The target is a DUF2087 domain-containing protein from Collinsella.

Target sequence: MDELIDFKKRFLKNGELVSIPKKESYKRIMLLWAVSFFELNTSYTELQVNRVLSQLYPDYAVLRRYLVDYGFLLRDERGLKYEVNRDVHGIES

Starting binder sequence: QNITEKELEEAFERAVKVRGNPETVFILFLLRAERYLKSDKSLKKAFKKLAKKVFGKDSKKVDEYFKEQ

Backbone model:
């Protein structure tokens, strides 16, 4: 709970991300926060993913890469479809 | 819409059983539900109770968080 409260105070302004946390615990909370803006059981194109993330942070490509690399978003082999990882074990590093 | 306390707990336990960290699973559940918490006091109560179970004796911090919602 403390880290979620601290994350919101330090890294969010008016519902938008101001910087990428360097500490892994804050980074994981950032990614949980970012992925929460995507609907479950929904397929997204990369353009649709970018549109969601651009509302959260100007460098949406960096944020998208983190979401995929940490397993919060699943991307198919061709990069044509994205979806939320419904299995939360994929969210833990 | 009217997720009971029991339904929330069962969904949470299923998510944790898939080898999730309980704190991580709770935070994700909370973040997805936040926009509904102001208008649904029953849901807010259910999330607060679950938070106390997950975070144990840190109930003062849980109370503080849900007071702001």
């Amino acid at each position: 709970m403390d880290e979620l409260i601290d994350f919101k105070k330090r890294f969010l302004k008016n519902g938008e991300l101001v910087s990428i946390p360097k500490k892994e615990s804050y980074k994981r909370i950032m990614l949980l926060w970012a992925v929460s803006f995507f609907e479950l059981n929904t397929s997204y194109t990369e353009l649709q993913v970018n549109r969601v993330l651009s509302q959260l942070y100007p460098d949406y490509a960096v944020l998208r890469r983190y979401l995929v690399d940490y397993g919060f978003l699943l991307r198919d082999e061709r990069g044509l479809k994205y979806e939320v990882n419904r299995d939360v074990h994929g969210i833990e590093s | 819409q009217n997720i009971t306390e029991k339904e929330l707990e069962e969904a949470f336990e299923r998510a944790v059983k898939v080898r999730g960290n309980p704190e991580t699973v709770f935070i994700l559940f909370l973040l997805r539900a936040e926009r509904y918490l102001k208008s649904d006091k029953s849901l807010k109560k259910a999330f607060k109770k679950l938070a106390k179970k997950v975070f144990g004796k840190d109930s003062k911090k849980v109370d503080e968080y849900f007071k702001e919602q």

Every structure and binding outcome here is computed rather than measured.

## Design 1: F55W

Carrying F55W, the binder is predicted to bind about as well as the start, our running best. Phe55, in the binder's third helix, rests against target Met1, and tryptophan does the same, although binder Ile27 loses touch with target Leu32. The larger ring seems to add nothing, so we keep phenylalanine.

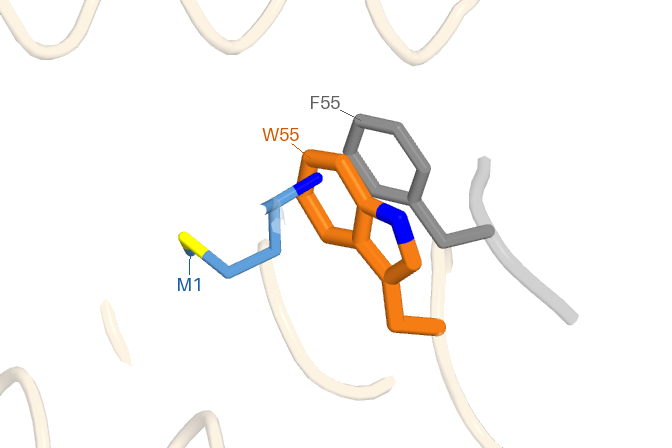
F55W beside target Met1, with the old side chain gray, the new one orange and the target blue. Here and below, any dashes link polar atoms that lie close in one sampled model; some don't hold up in repeat predictions, and the text doesn't count them.

## Design 2: Y65I

Introduced into the binder, Y65I severely compromises predicted affinity. Tyr65, in the fourth helix, lies against target Met1 and Ile5 and hydrogen-bonds to target Lys8. With isoleucine, the binder cannot be placed reliably, perhaps because this shorter side chain offers neither the ring nor the hydroxyl.

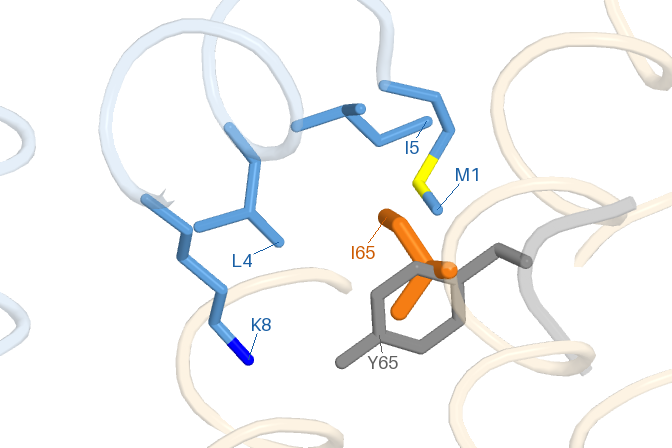
Y65I overlaid on the earlier pose, with target Met1, Leu4, Ile5 and Lys8.

## Design 3: A15S

As for A15S, modelled binding is much like that of the running best. Neither side chain at this first-helix position makes lasting contact with the target. Elsewhere, binder Arg19 gains a backbone hydrogen bond to target His89, while binder Ile27 leaves target Leu32. We keep alanine.

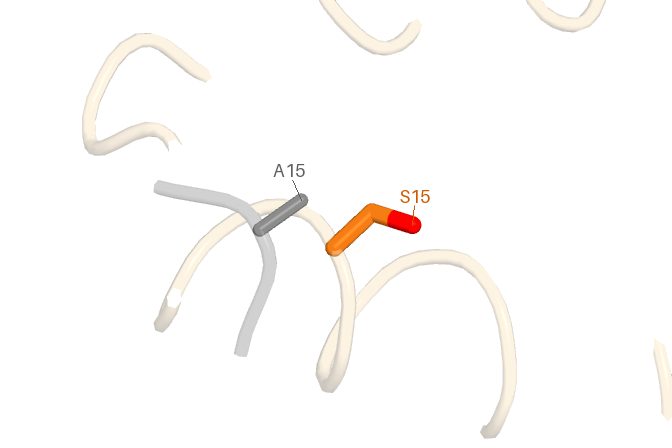
A15S, with no target residue near enough to show.

## Design 4: V54T

Introducing V54T is expected to leave binding intact. Valine and the similarly shaped threonine both lack a stable target partner at this third-helix position. A new contact between binder Arg19 and target His89 brings no evident benefit, and valine stays.

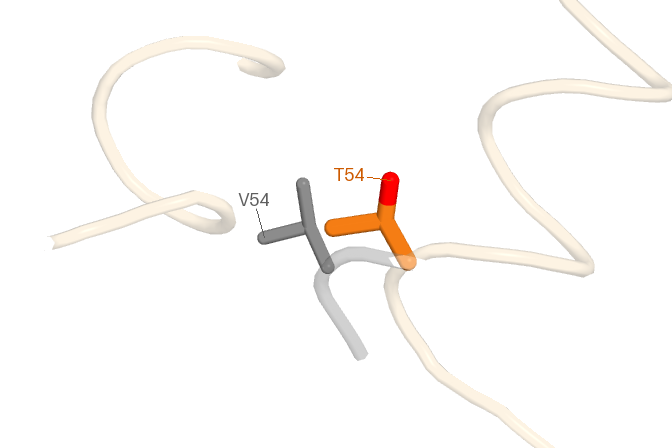
V54T, with no target residue in range.

## Design 5: F55M

With F55M, the binder's predicted binding is impaired relative to the running best, and its placement becomes uncertain. Both phenylalanine and tryptophan serve against target Met1, so we might infer that this spot prefers a broad aromatic face to a flexible chain.

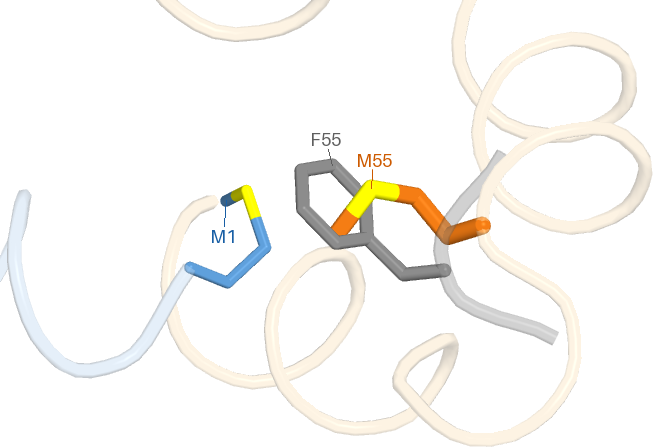
F55M overlaid on the earlier pose, with target Met1.

## Design 6: L30E/R32M

The pair L30E/R32M gives a far lower computed affinity. In the binder's second helix, Leu30 only grazes target Leu4, whereas Arg32 hydrogen-bonds to the target backbone at Val35 and Phe38 and leans on its Ser36 and Leu40. No dependable complex emerges. A charge near a hydrophobic patch could be responsible, as could losing arginine's contacts.

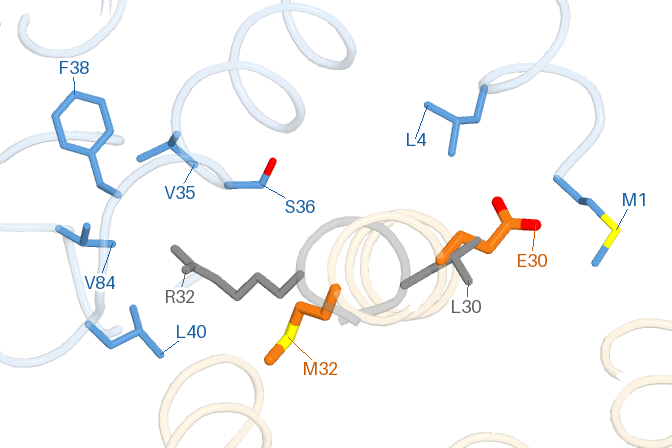
L30E/R32M, with target residues including Leu4, Val35, Ser36, Phe38 and Leu40.

## Design 7: A15E/F26H

Turning to A15E/F26H, we find predicted binding about level with the running best. Binder position 15 still has no steady partner, and position 26, in the second helix, gives up a faint contact with target Met1.

Elsewhere, binder Leu30 meets target Leu4, and binder Arg35 hydrogen-bonds to the backbone of target Ser36. However, binder Glu23 approaches the like-charged target Glu3, and binder Arg32 and Tyr65 lose target Ser36 and Ile5, respectively. These shifts may cancel, and neither substitution is kept.

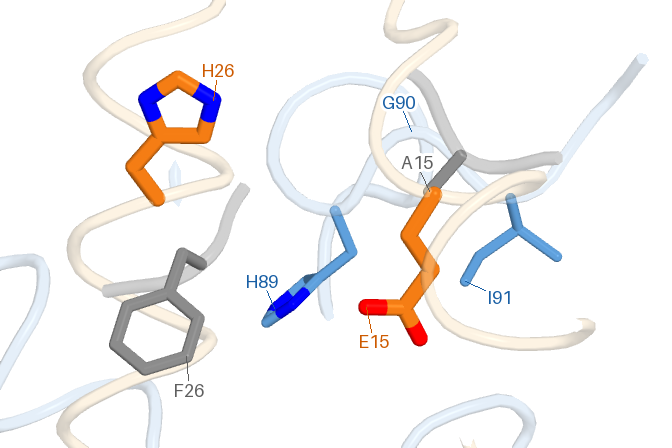
A15E/F26H, with the old binder overlaid on the new pose, near target His89, Gly90 and Ile91.

## Design 8: R32K/E34Q

Introducing R32K/E34Q is predicted to lower binding. Glu34, in the binder's second helix, forms a salt bridge with target Lys8, which neutral glutamine cannot reproduce. Lysine keeps the charge of binder Arg32 but lacks its flat, branched tip. The bound arrangement is uncertain, and either change could matter.

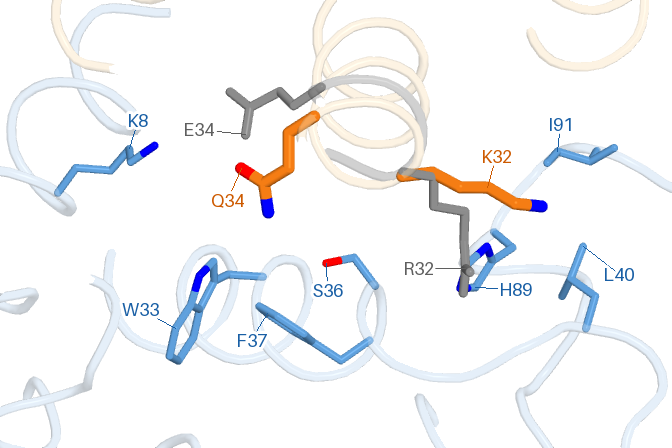
R32K/E34Q, with target residues including Lys8, Trp33, Ser36 and Leu40.

## Design 9: R32M/E34L

Carrying R32M/E34L, the binder is greatly impaired in modelled binding and finds no convincing seat. Leucine cannot pair with the charge on target Lys8, and methionine cannot donate hydrogen bonds to the target backbone. Both designs containing R32M fare very poorly, but neither isolates it.

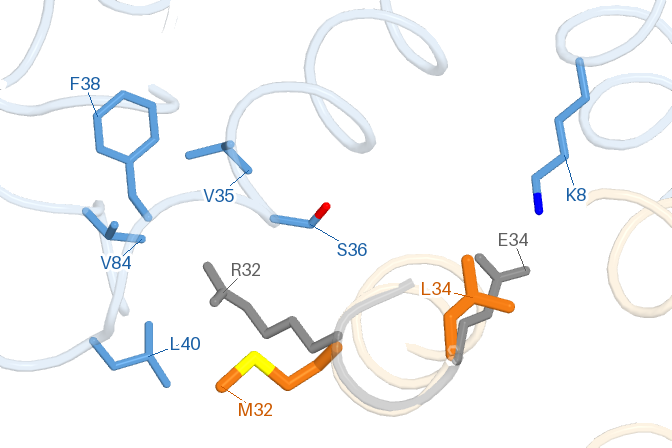
R32M/E34L overlaid on the earlier pose, with target residues including Lys8, Val35, Phe38 and Leu40.

## Design 10: E34I

Introduced alone, E34I compromises predicted affinity and leaves the binding geometry unresolved. Now we can point to binder position 34 itself. All three replacements remove its negative charge, and all three designs fall behind, suggesting that the salt bridge to target Lys8 matters.

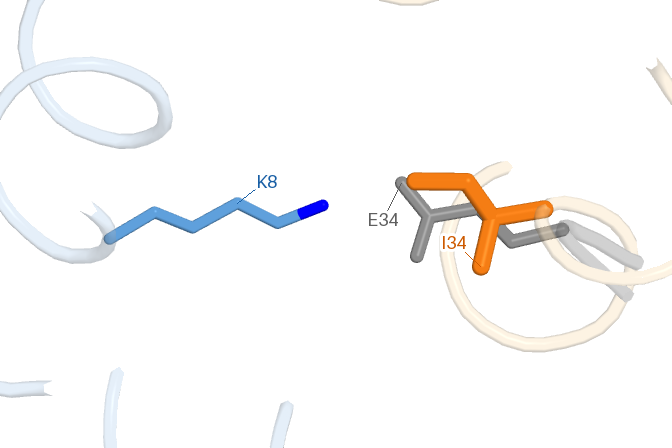
E34I overlaid on the earlier pose, with target Lys8.

## Design 11: R32Y

As for R32Y, the binder is expected to hold the target much as the running best does. Tyrosine still covers target Ser36 and Leu40, but the backbone hydrogen bonds disappear, and binder Thr24 and Ile27 part from target Leu32. Those bonds therefore look dispensable, at least when a large, flat group supplies the packing. We retain arginine.

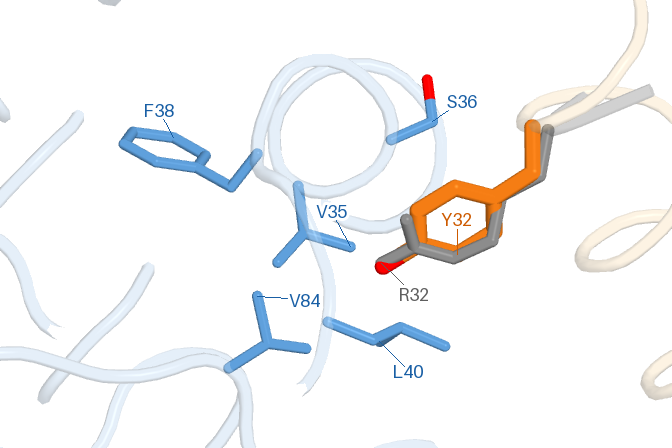
R32Y, with target Val35, Ser36, Phe38, Leu40 and Val84.

## Design 12: V62F

Introducing V62F lowers computed binding. Val62, in the binder's fourth helix, just brushes target Met1. A bulky ring may crowd that corner or disturb the binder's own helices, but without a trustworthy complex the contacts cannot tell us. The start remains our running best.

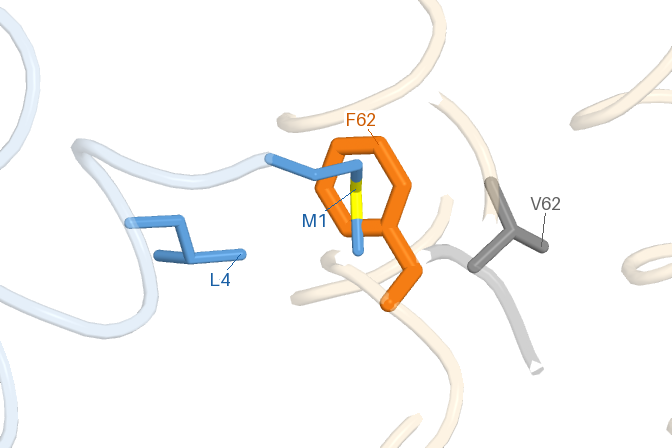
V62F overlaid on the earlier pose, with target Met1 and Leu4.

## Design 13: T24E/F29M

Carrying T24E/F29M, the binder is greatly improved in predicted binding and becomes the running best. Both positions lie in the second helix. Where threonine simply touches target Leu32, glutamate keeps that contact, forms a salt bridge with target Arg28, and nestles against target His89 with a hydrogen bond. Binder position 29 has no consistent target contact before or after. Glutamate's reach and charge are the likelier explanation, although we cannot separate the two substitutions.

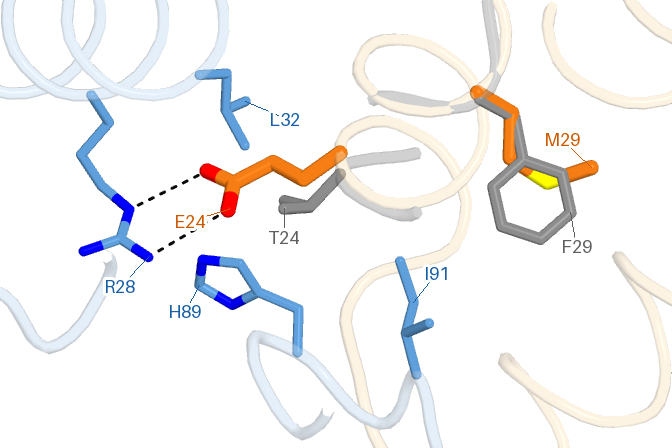
T24E/F29M, with target Arg28, Leu32, His89 and Ile91.

## Design 14: N21E

Added to this new running best, N21E leaves predicted affinity roughly conserved. Asn21, in a binder loop, skims target His89, while glutamate finds no lasting partner. Binder Tyr65 picks up contact with target Leu4 and a hydrogen bond to target Lys8, to no clear advantage. Asparagine stays.

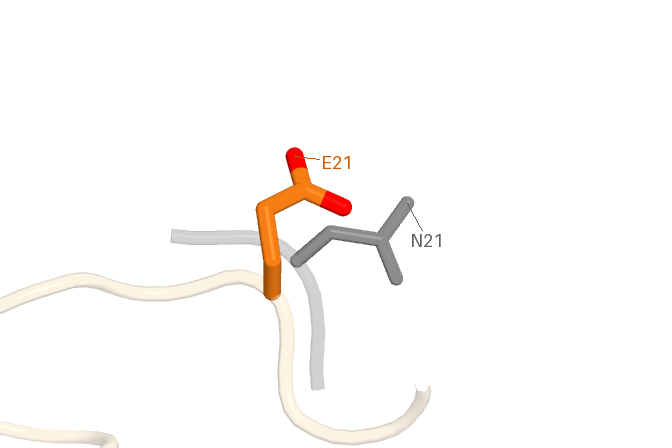
N21E, with no target residue close enough to appear.

## Design 15: K61A

With K61A, the binder is predicted to grip the target more tightly, and we carry the substitution forward. Lys61, in the fourth helix, touches target Asp2 and forms a salt bridge with it. Alanine gives up the bridge but sits against both Met1 and Asp2 of the target, while binder Glu64 gains contact with target Ile5. The smaller side chain plausibly lets this helix settle closer.

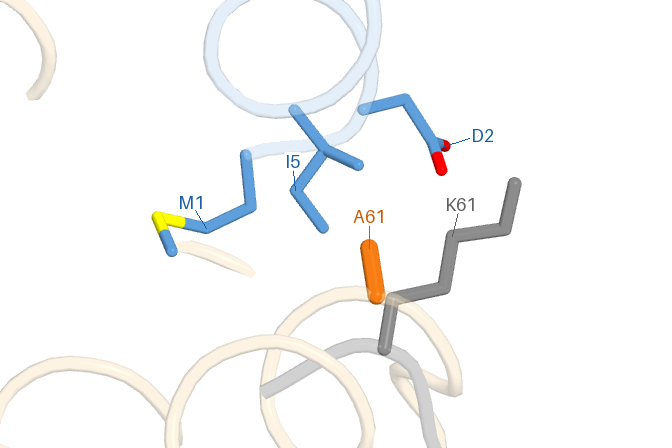
K61A, with target Met1, Asp2 and Ile5.

## Design 16: V18E/L28T

Introducing V18E/L28T is expected to lower binding, so neither substitution is kept. Val18, in the binder's first helix, contacts target Asp87; glutamate loses that contact, possibly through charge repulsion. Leu28, in the second helix, spans target Leu32, Val35 and Ser36, whereas the smaller, polar threonine scarcely reaches target Leu32 and His89. Binder Ile27 also loses target Leu32. Either substitution could contribute.

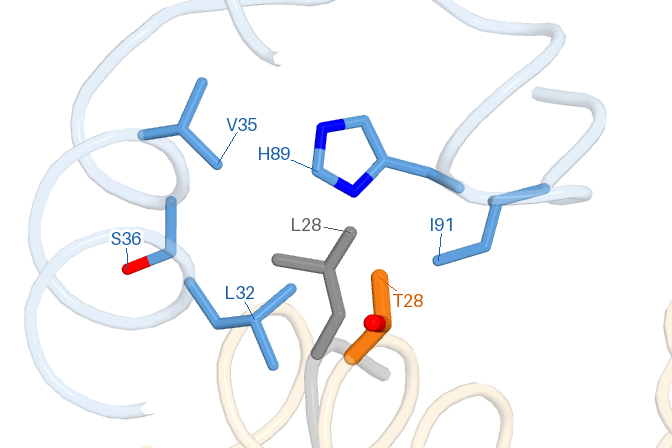
L28T, with target Leu32, Val35, Ser36, His89 and Ile91.

## What the target wants

The overall best is design 15, which carries T24E/F29M/K61A and is predicted to bind far better than the start, with a confidently modelled interface.

Final binder sequence: QNITEKELEEAFERAVKVRGNPEEVFILMLLRAERYLKSDKSLKKAFKKLAKKVFGKDSKAVDEYFKEQ

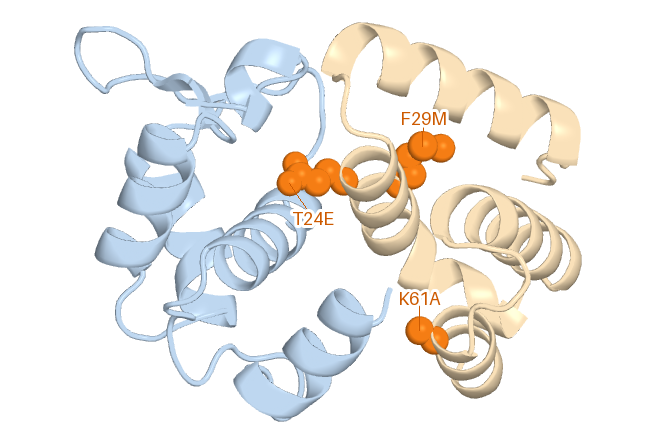
The whole final complex, with the target pale blue, the binder pale orange and the T24E/F29M/K61A side chains as orange spheres.

The predictions favor a hydrophobic face on the binder's second helix, where Ile27, Leu28 and Leu31 gather around target Leu32. On either side they favor acidic residues: binder Glu34 for target Lys8, and binder Glu24, tested only alongside Met29, for target Arg28. Binder position 32 accepts arginine or tyrosine against target Ser36 and Leu40.

Around the target's Met1, Asp2 and Ile5, they favor aromatic rings at binder positions 55 and 65, with compact side chains at 61 and 62, even at the price of a salt bridge.

They argue against removing those rings, placing a bulky ring at 62 or taking the charge from 34. With less certainty, because these changes come in pairs, they also discourage methionine at 32 and polar or charged replacements for the binder's Val18, Leu28 and Leu30.